Target, a LuxR family two-component transcriptional regulator from Actinomycetes (possibly one domain of it): MIVDDHEVVRRGIADVVAAAVGLEVVAEAGTAADAMRRGALLKPNVALIDLQLPDGTGIDVIRDLAQTSPETRTIVLTSFDDDDAVAAAVECGARAYVLKTVRGAEIVDVVRAVAAGRILLDDRTLTRRRQAHPDPTASLTASETKVLDLVAKGMTNRDIAEELGLAEKTVKNHVTSMLAKLGLSRRTQVIAWVASQHTTSWR

Starting binder, a nanobody: QVQLQESGGGLVQAGGSLRLSCAASGSISSRAFVTWYRQAPGKQREWVATMLSSGLKYYASSVEGRFTLSRDNAKNTVYLQMNSLKPEDTAVYYCNLVQDGVDYWGQGTQVTVSS

Predicted structure:
Amino acid sequence: MIVDDHEVVRRGIADVVAAAVGLEVVAEAGTAADAMRRGALLKPNVALIDLQLPDGTGIDVIRDLAQTSPETRTIVLTSFDDDDAVAAAVECGARAYVLKTVRGAEIVDVVRAVAAGRILLDDRTLTRRRQAHPDPTASLTASETKVLDLVAKGMTNRDIAEELGLAEKTVKNHVTSMLAKLGLSRRTQVIAWVASQHTTSWR
Amino acid sequence: QVQLQESGGGLVQAGGSLRLSCAASGSISSRAFVTWYRQAPGKQREWVATMLSSGLKYYASSVEGRFTLSRDNAKNTVYLQMNSLKPEDTAVYYCNLVQDGVDYWGQGTQVTVSS
């Protein structure tokens, strides 16, 4: 089973898997709800699960399959090398993770290894990698950190200026600097970015 | 049938290096993949590293950055280069090959790291 909300990516992975000897695509799903329903019904041997889904997380799908189809072995698909997401997947019983940027032949190899009963993750690898991964907010000043929090709450530059006792131009400069340091181009991306940090901490 | 031969174990001082070899003979599938395990006395067998048929490599956290997988396809041999060895790396190292859902095991090779 292949679970990804992006049709082109999902179709491309499905085509590569279907072309591989000894593998069959029994289901595709674009949402967590559909993946849970199809997984419970079809009980696939292996599920490739994107962590970011429109109606939930891939972790929710992994947890549900652990109850409704305990023989299904799960592989996490991710666009990012995200140690928090991988740690959460291991806690839920995932057997491996793979970046979506790898070649189709490499995805097939991981599917075969997991189908053969291999676990290509350990808790110590994830903990060590997470500790070595830089905090994305470590380069923020104290003012930029305060501004990040208030922008994430949906406050305008004027509201933030009143809250912090700063000139509105000073707040605008902090927002611009904070966005650049986080690799973001627009303030509307901050809410989604902060949510992705909490989502990667996995409830 | 597949036979595996491990070699390259021995006694080494802490901070030293060894290279283990896993040579496979017989009918080897292009989809076969190789895993190294190790077992210290009185402990459970521990996963060390896996080389997939595509060349993807996975390492246990305890060895990442110190151990490196490589292979020679002409010799059907996978190598485990072990650098910066520590006394806790002392174990019998086992090579495992999987093809067509079947596990093949070597006899193991002893690695001893003295302080």

The site combines a target helix carrying Glu106, Asp109, Val110, Arg112 and Ala113 with the following loop, which includes Arg118 and Leu120. The binder meets it with all three CDRs and some framework. Numbering is sequential along each chain, not by an antibody scheme, and residues are the binder's unless marked as the target's. Nothing here is measured: structures and binding effects are all model predictions.

## Round 1: Arg31 and Ser53

With glutamate in place of Arg31 and proline in place of Ser53, the binder is predicted to hold the target about as firmly. Glu31 turns a like-charge pairing with target Arg112 into a salt bridge, while Pro53 touches target Asp109 without serine's hydrogen bond. Gain and loss may cancel. The starting design remains the running best.

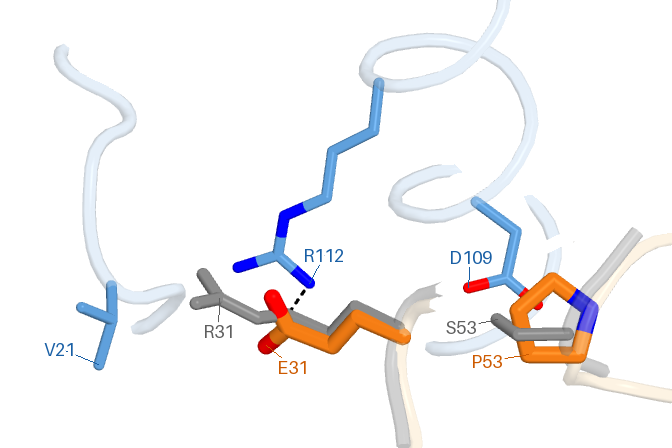
Glu31 and Pro53 near target Asp109 and Arg112, with old side chains gray, new ones orange and target residues blue. The close-ups each come from a single predicted structure, whose polar contacts are dashed; some don't hold up in repeat predictions, and the text doesn't count them.

## Round 2: Leu52

Scoring tyrosine in place of Leu52 predicts far poorer binding. Leucine rests against target Asp109 and Val110, whereas the variant has no reliable placement. A larger ring with a polar tip probably suits this snug spot badly. Leu52 stays.

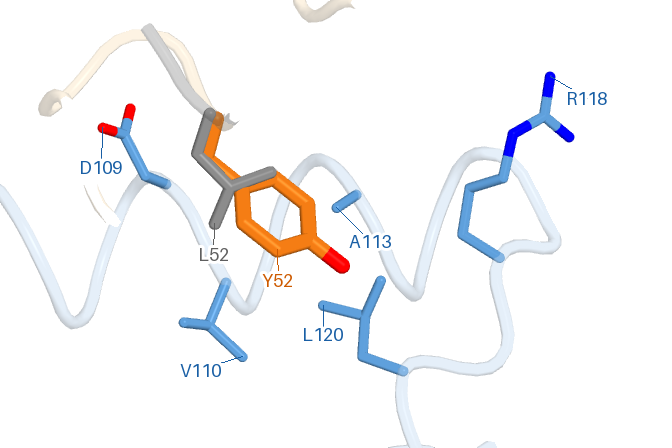
Tyr52 overlaid on the earlier pose, among target Asp109, Val110, Ala113 and Leu120.

## Round 3: Ser53 and Ser54

If the binder takes alanine in place of Ser53 and threonine in place of Ser54, the complex is expected to form more readily. Ala53 hydrogen-bonds to target Asp109 through the backbone. Thr54 keeps serine's bonds to that aspartate and its contact with target Glu106, and also reaches target Ala105. The extra methyl may add packing at no polar cost, though neither mutation is tested alone. Both enter the running best.

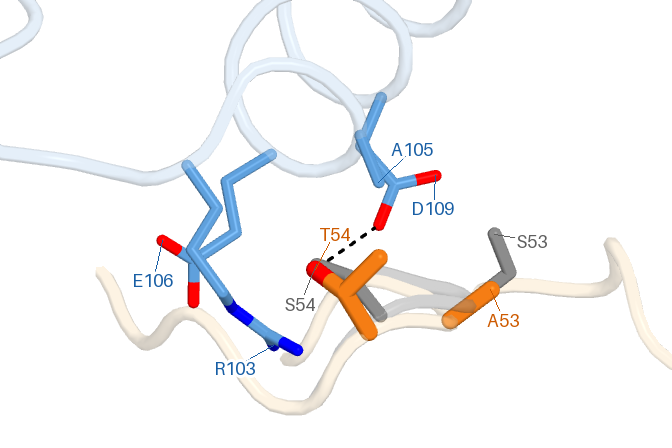
Ala53 and Thr54 beside target Ala105, Glu106 and Asp109.

## Round 4: Thr50 and Asp103

With isoleucine in place of Thr50 and tryptophan in place of Asp103, the modelled binder holds the target far less firmly. No dependable complex emerges. Tryptophan cannot make aspartate's salt bridge to target Arg118, and isoleucine may crowd target Leu120, which Thr50 touches. Either could be responsible, and both are dropped.

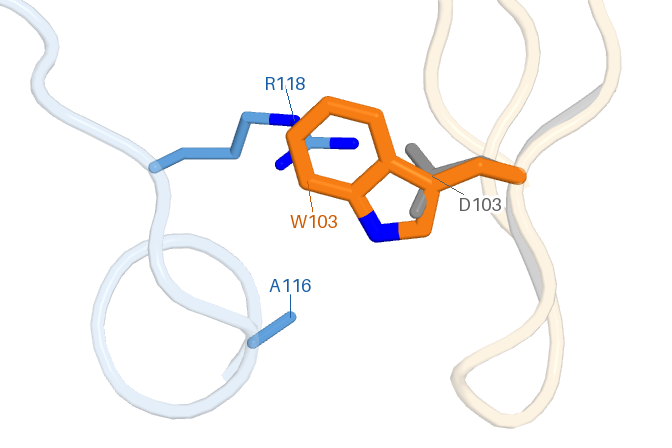
Trp103 overlaid on the earlier pose, near target Ala116 and Arg118.

## Round 5: Thr54

Scoring isoleucine in place of Thr54 predicts much poorer binding. The binder's position becomes uncertain. Isoleucine branches like threonine but has no hydroxyl for target Asp109, suggesting that this position needs a small hydrogen-bond donor. Thr54 stays.

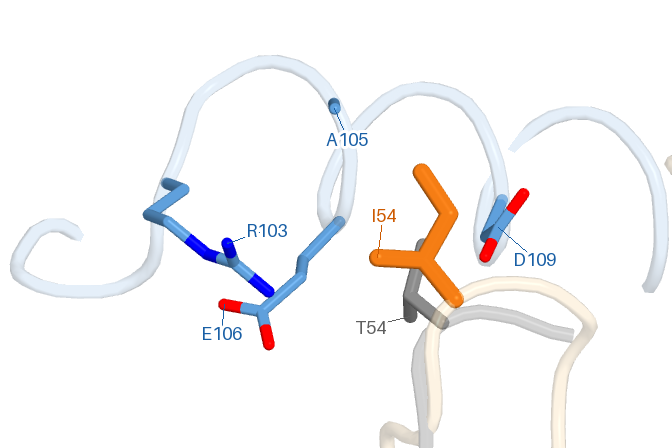
Ile54 with target Ala105, Glu106 and Asp109.

## Round 6: Leu52 and Asn96

If the binder takes aspartate in place of Leu52 and serine in place of Asn96, the complex is expected to form far less readily. No trustworthy structure results. Aspartate would put a negative charge beside target Asp109, and serine may be too short for Asn96's hydrogen bond to target Arg118. Neither is kept.

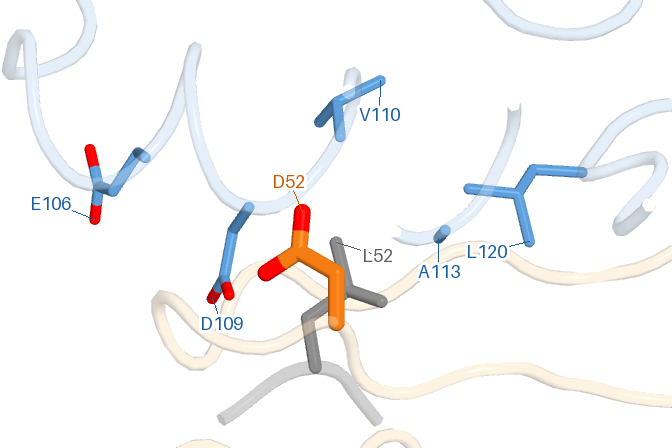
Asp52 overlaid on the earlier pose, near target Glu106, Asp109 and Val110.

## Round 7: Arg31

With leucine in place of Arg31, the binder is predicted to hold the target less firmly. The like-charge pairing with target Arg112 disappears, but leucine finds no lasting contact, and Phe33 trades its packing against target Arg118 for target Arg112. That shift may outweigh the relief from repulsion. Arg31 stays.

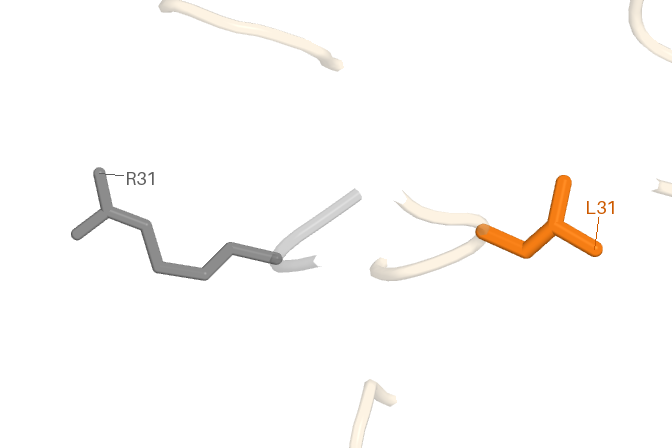
Leu31 with the old binder overlaid on the new pose, and no target residue close enough to draw.

## Round 8: Asn96 and Asp103

Scoring alanine in place of Asn96 and glutamine in place of Asp103 predicts far poorer binding. The model cannot place this variant reliably. Both original residues engage target Arg118, so losing the hydrogen bond and the salt bridge together is the likely cause. The pair is discarded.

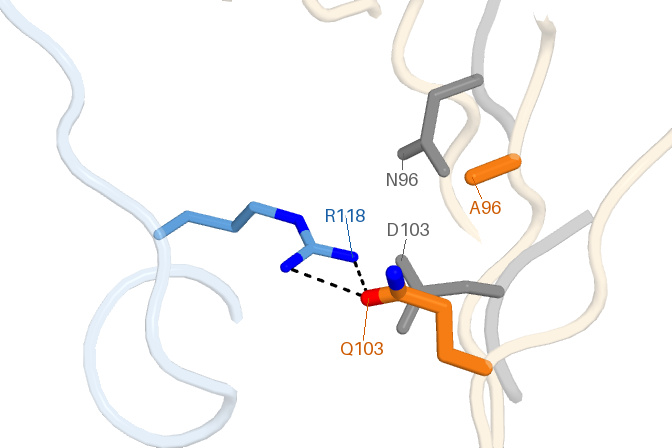
Ala96 and Gln103 around target Arg118.

## Round 9: Leu52 and Tyr58

If the binder takes phenylalanine in place of Leu52 and glycine in place of Tyr58, the complex is predicted to form much less readily. In the running best, Tyr58 covers target Val110 and Leu120 and hydrogen-bonds to the backbone of target Tyr97. The variant settles into no clear arrangement, perhaps because glycine uncovers that patch while phenylalanine crowds the helix. Neither carries forward.

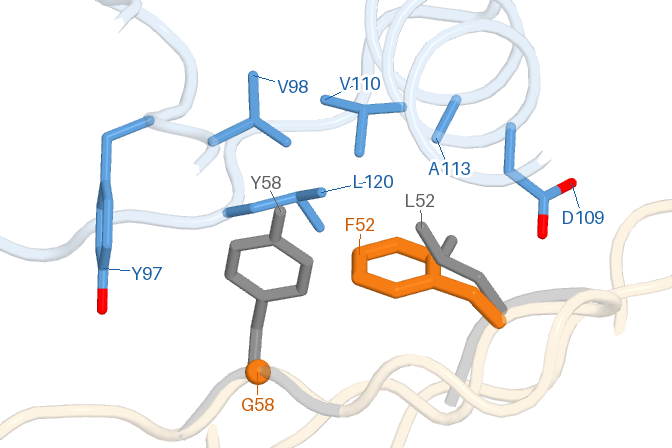
Phe52 and Gly58 overlaid on the earlier pose, with target Tyr97, Val110 and Leu120.

## Round 10: Leu56

With proline in place of Leu56, the modelled binder holds the target far less firmly. Leucine only grazes target Glu106 and Val110, so contacts hardly explain the loss of a credible complex. Proline may distort the CDR2 backbone. Leu56 stays.

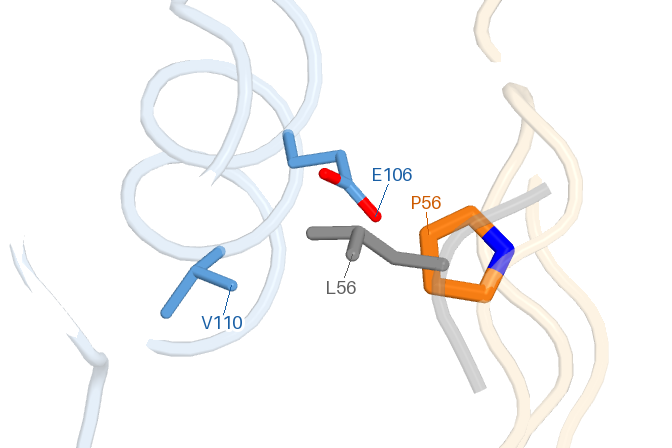
Pro56 near target Glu106 and Val110.

## Round 11: Leu52 and Ala53

Scoring asparagine in place of both Leu52 and Ala53 predicts much poorer binding. The binding geometry is unresolved. A polar amide is probably a poor substitute for leucine against target Val110, and Asn53 could disturb the backbone bond to target Asp109. Both are dropped.

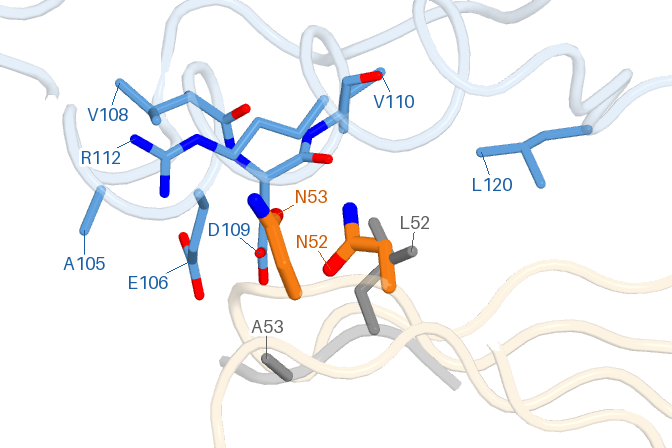
Asn52 and Asn53 overlaid on the earlier pose, along target Glu106, Asp109 and Val110.

## Round 12: Phe33 and Tyr58

If the binder takes methionine in place of Phe33 and serine in place of Tyr58, the complex is expected to form far less readily. Two rings go at once, Phe33 from target Ala113 and Arg118, and Tyr58 from target Val110 and Leu120. Lost packing plausibly explains why no convincing fit remains. The running best is unchanged.

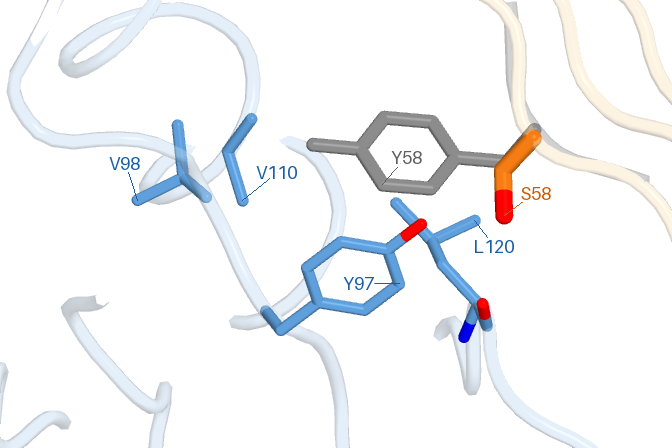
Ser58 overlaid on the earlier pose, facing target Val98, Val110 and Leu120.

## Round 13: Leu52 and Asp103

With phenylalanine in place of Leu52 and asparagine in place of Asp103, the binder is predicted to hold the target less firmly. Phe52 adds contacts with target Ala113 and Leu120, but Ala53 and Thr54 lose their backbone bonds to target Asp109, with Thr54 gaining one to target Arg103. The salt bridge to target Arg118 becomes a hydrogen bond. A displaced CDR2, the missing charge or both may outweigh the added packing. Neither mutation is kept.

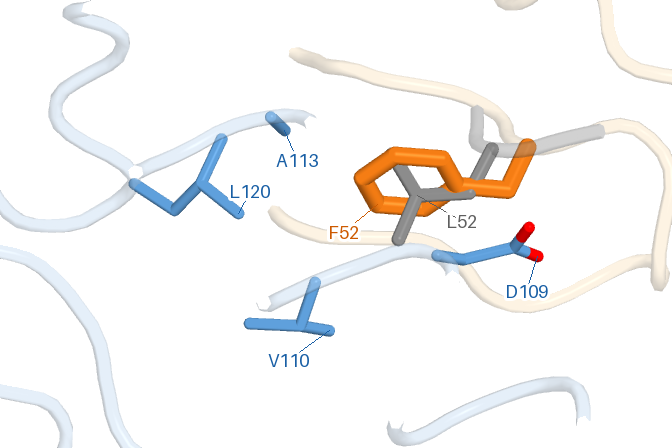
Phe52 against target Asp109, Val110, Ala113 and Leu120.

## Round 14: Phe33 and Leu56

Scoring tyrosine in place of both Phe33 and Leu56 predicts far poorer binding. The variant has no well-defined placement. Tyr33 may force a hydroxyl into the contact with target Ala113 and Arg118, or Tyr56 may be too bulky where leucine brushes target Glu106 and Val110. Both are discarded.

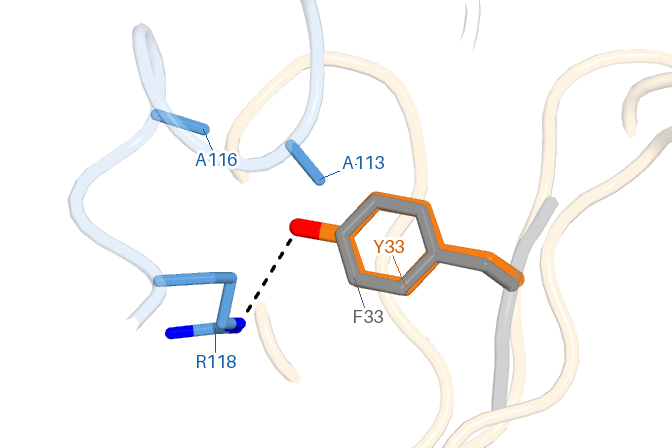
Tyr33 near target Ala113, Ala116 and Arg118.

## Round 15: Leu56 and Tyr59

If the binder takes valine in place of Leu56 and glycine in place of Tyr59, the complex is expected to form much less readily. Val56 lies against target Glu106, which leucine only skims, and position 59 has no lasting target contact before or after. The contacts do not explain the drop, though glycine might loosen CDR2. The running best stands.

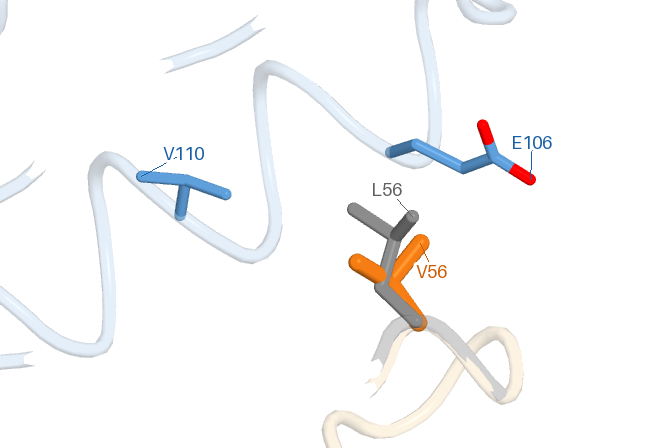
Val56 beside target Glu106 and Val110.

## Round 16: Tyr58 and Gln99

With phenylalanine in place of Tyr58 and asparagine in place of Gln99, the binder is predicted to hold the target more firmly. Phe58 gives up the hydrogen bond to target Tyr97 but touches target Val98 as well as Val110 and Leu120. A nonpolar ring may suit this patch better. Position 99 makes no steady contact either way, yet could contribute indirectly. Both join the running best.

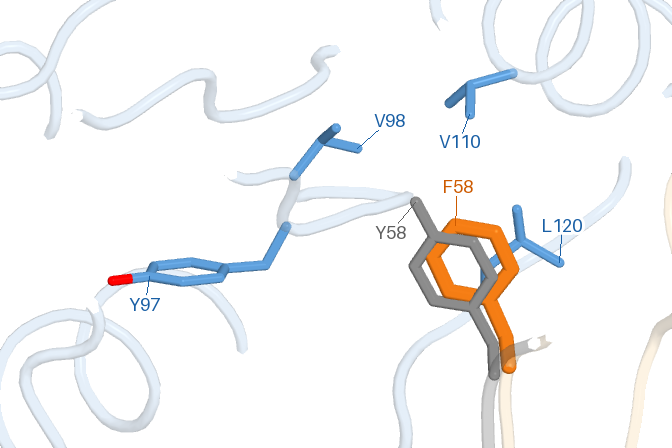
Phe58 among target Tyr97, Val98, Val110 and Leu120.

## Round 17: Val98

Scoring tyrosine in place of the binder's Val98 predicts better binding. Valine scarcely reaches target Arg118, whereas tyrosine rests on target Ala116, probably extending the packed surface. Trp47 loses a contact with target Asp122, apparently at little cost. Tyr98 is kept.

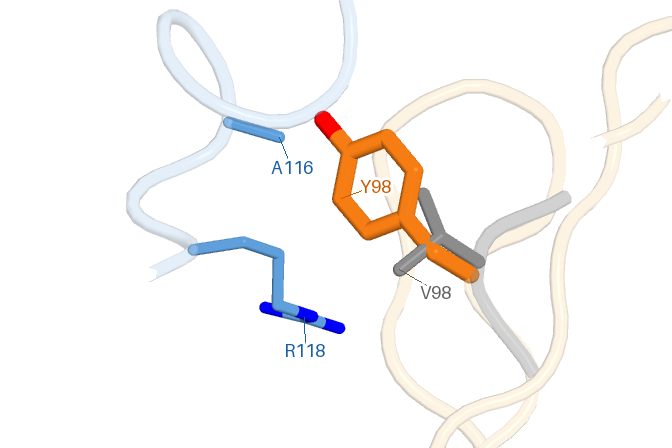
Tyr98 near target Ala116 and Arg118.

## The resulting design

The overall best carries Ala53, Thr54, Phe58, Tyr98 and Asn99. It is predicted to bind far better than the start, with a confidently modelled interface.

Final sequence: QVQLQESGGGLVQAGGSLRLSCAASGSISSRAFVTWYRQAPGKQREWVATMLATGLKFYASSVEGRFTLSRDNAKNTVYLQMNSLKPEDTAVYYCNLYNDGVDYWGQGTQVTVSS

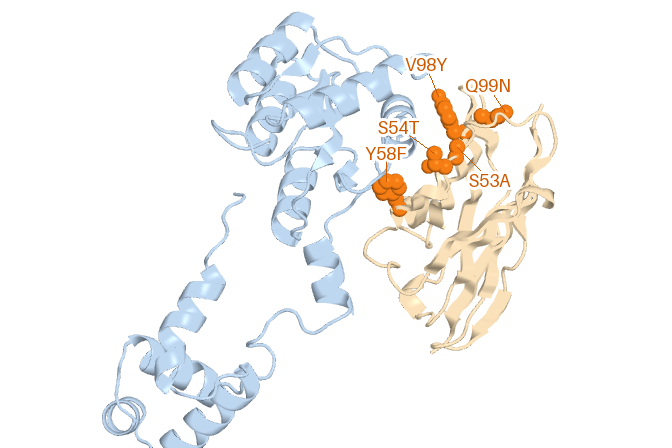
The whole final complex, with the target pale blue, the binder pale orange and the changed side chains as orange spheres.

## What this target wants

Around target Asp109, the predictions favor a small residue at binder position 53 and a hydroxyl at 54, with their backbone hydrogen bonds intact. Over target Val110 and Leu120, they favor leucine at 52 and an aromatic ring at 58, supported by Trp47 and Thr50. Target Arg118 is best served by Phe33 for packing, Asn96 for a hydrogen bond and Asp103 for charge, while Tyr98 reaches neighbouring target Ala116. Several of these preferences rest on paired mutations and are correspondingly less certain.

The predictions argue against polar or aromatic replacements at 52, a purely hydrophobic residue at 54, proline at 56, removing the ring at 58, and weakening the partners of target Arg118. An extra contact or a relieved charge clash does not by itself ensure better predicted binding.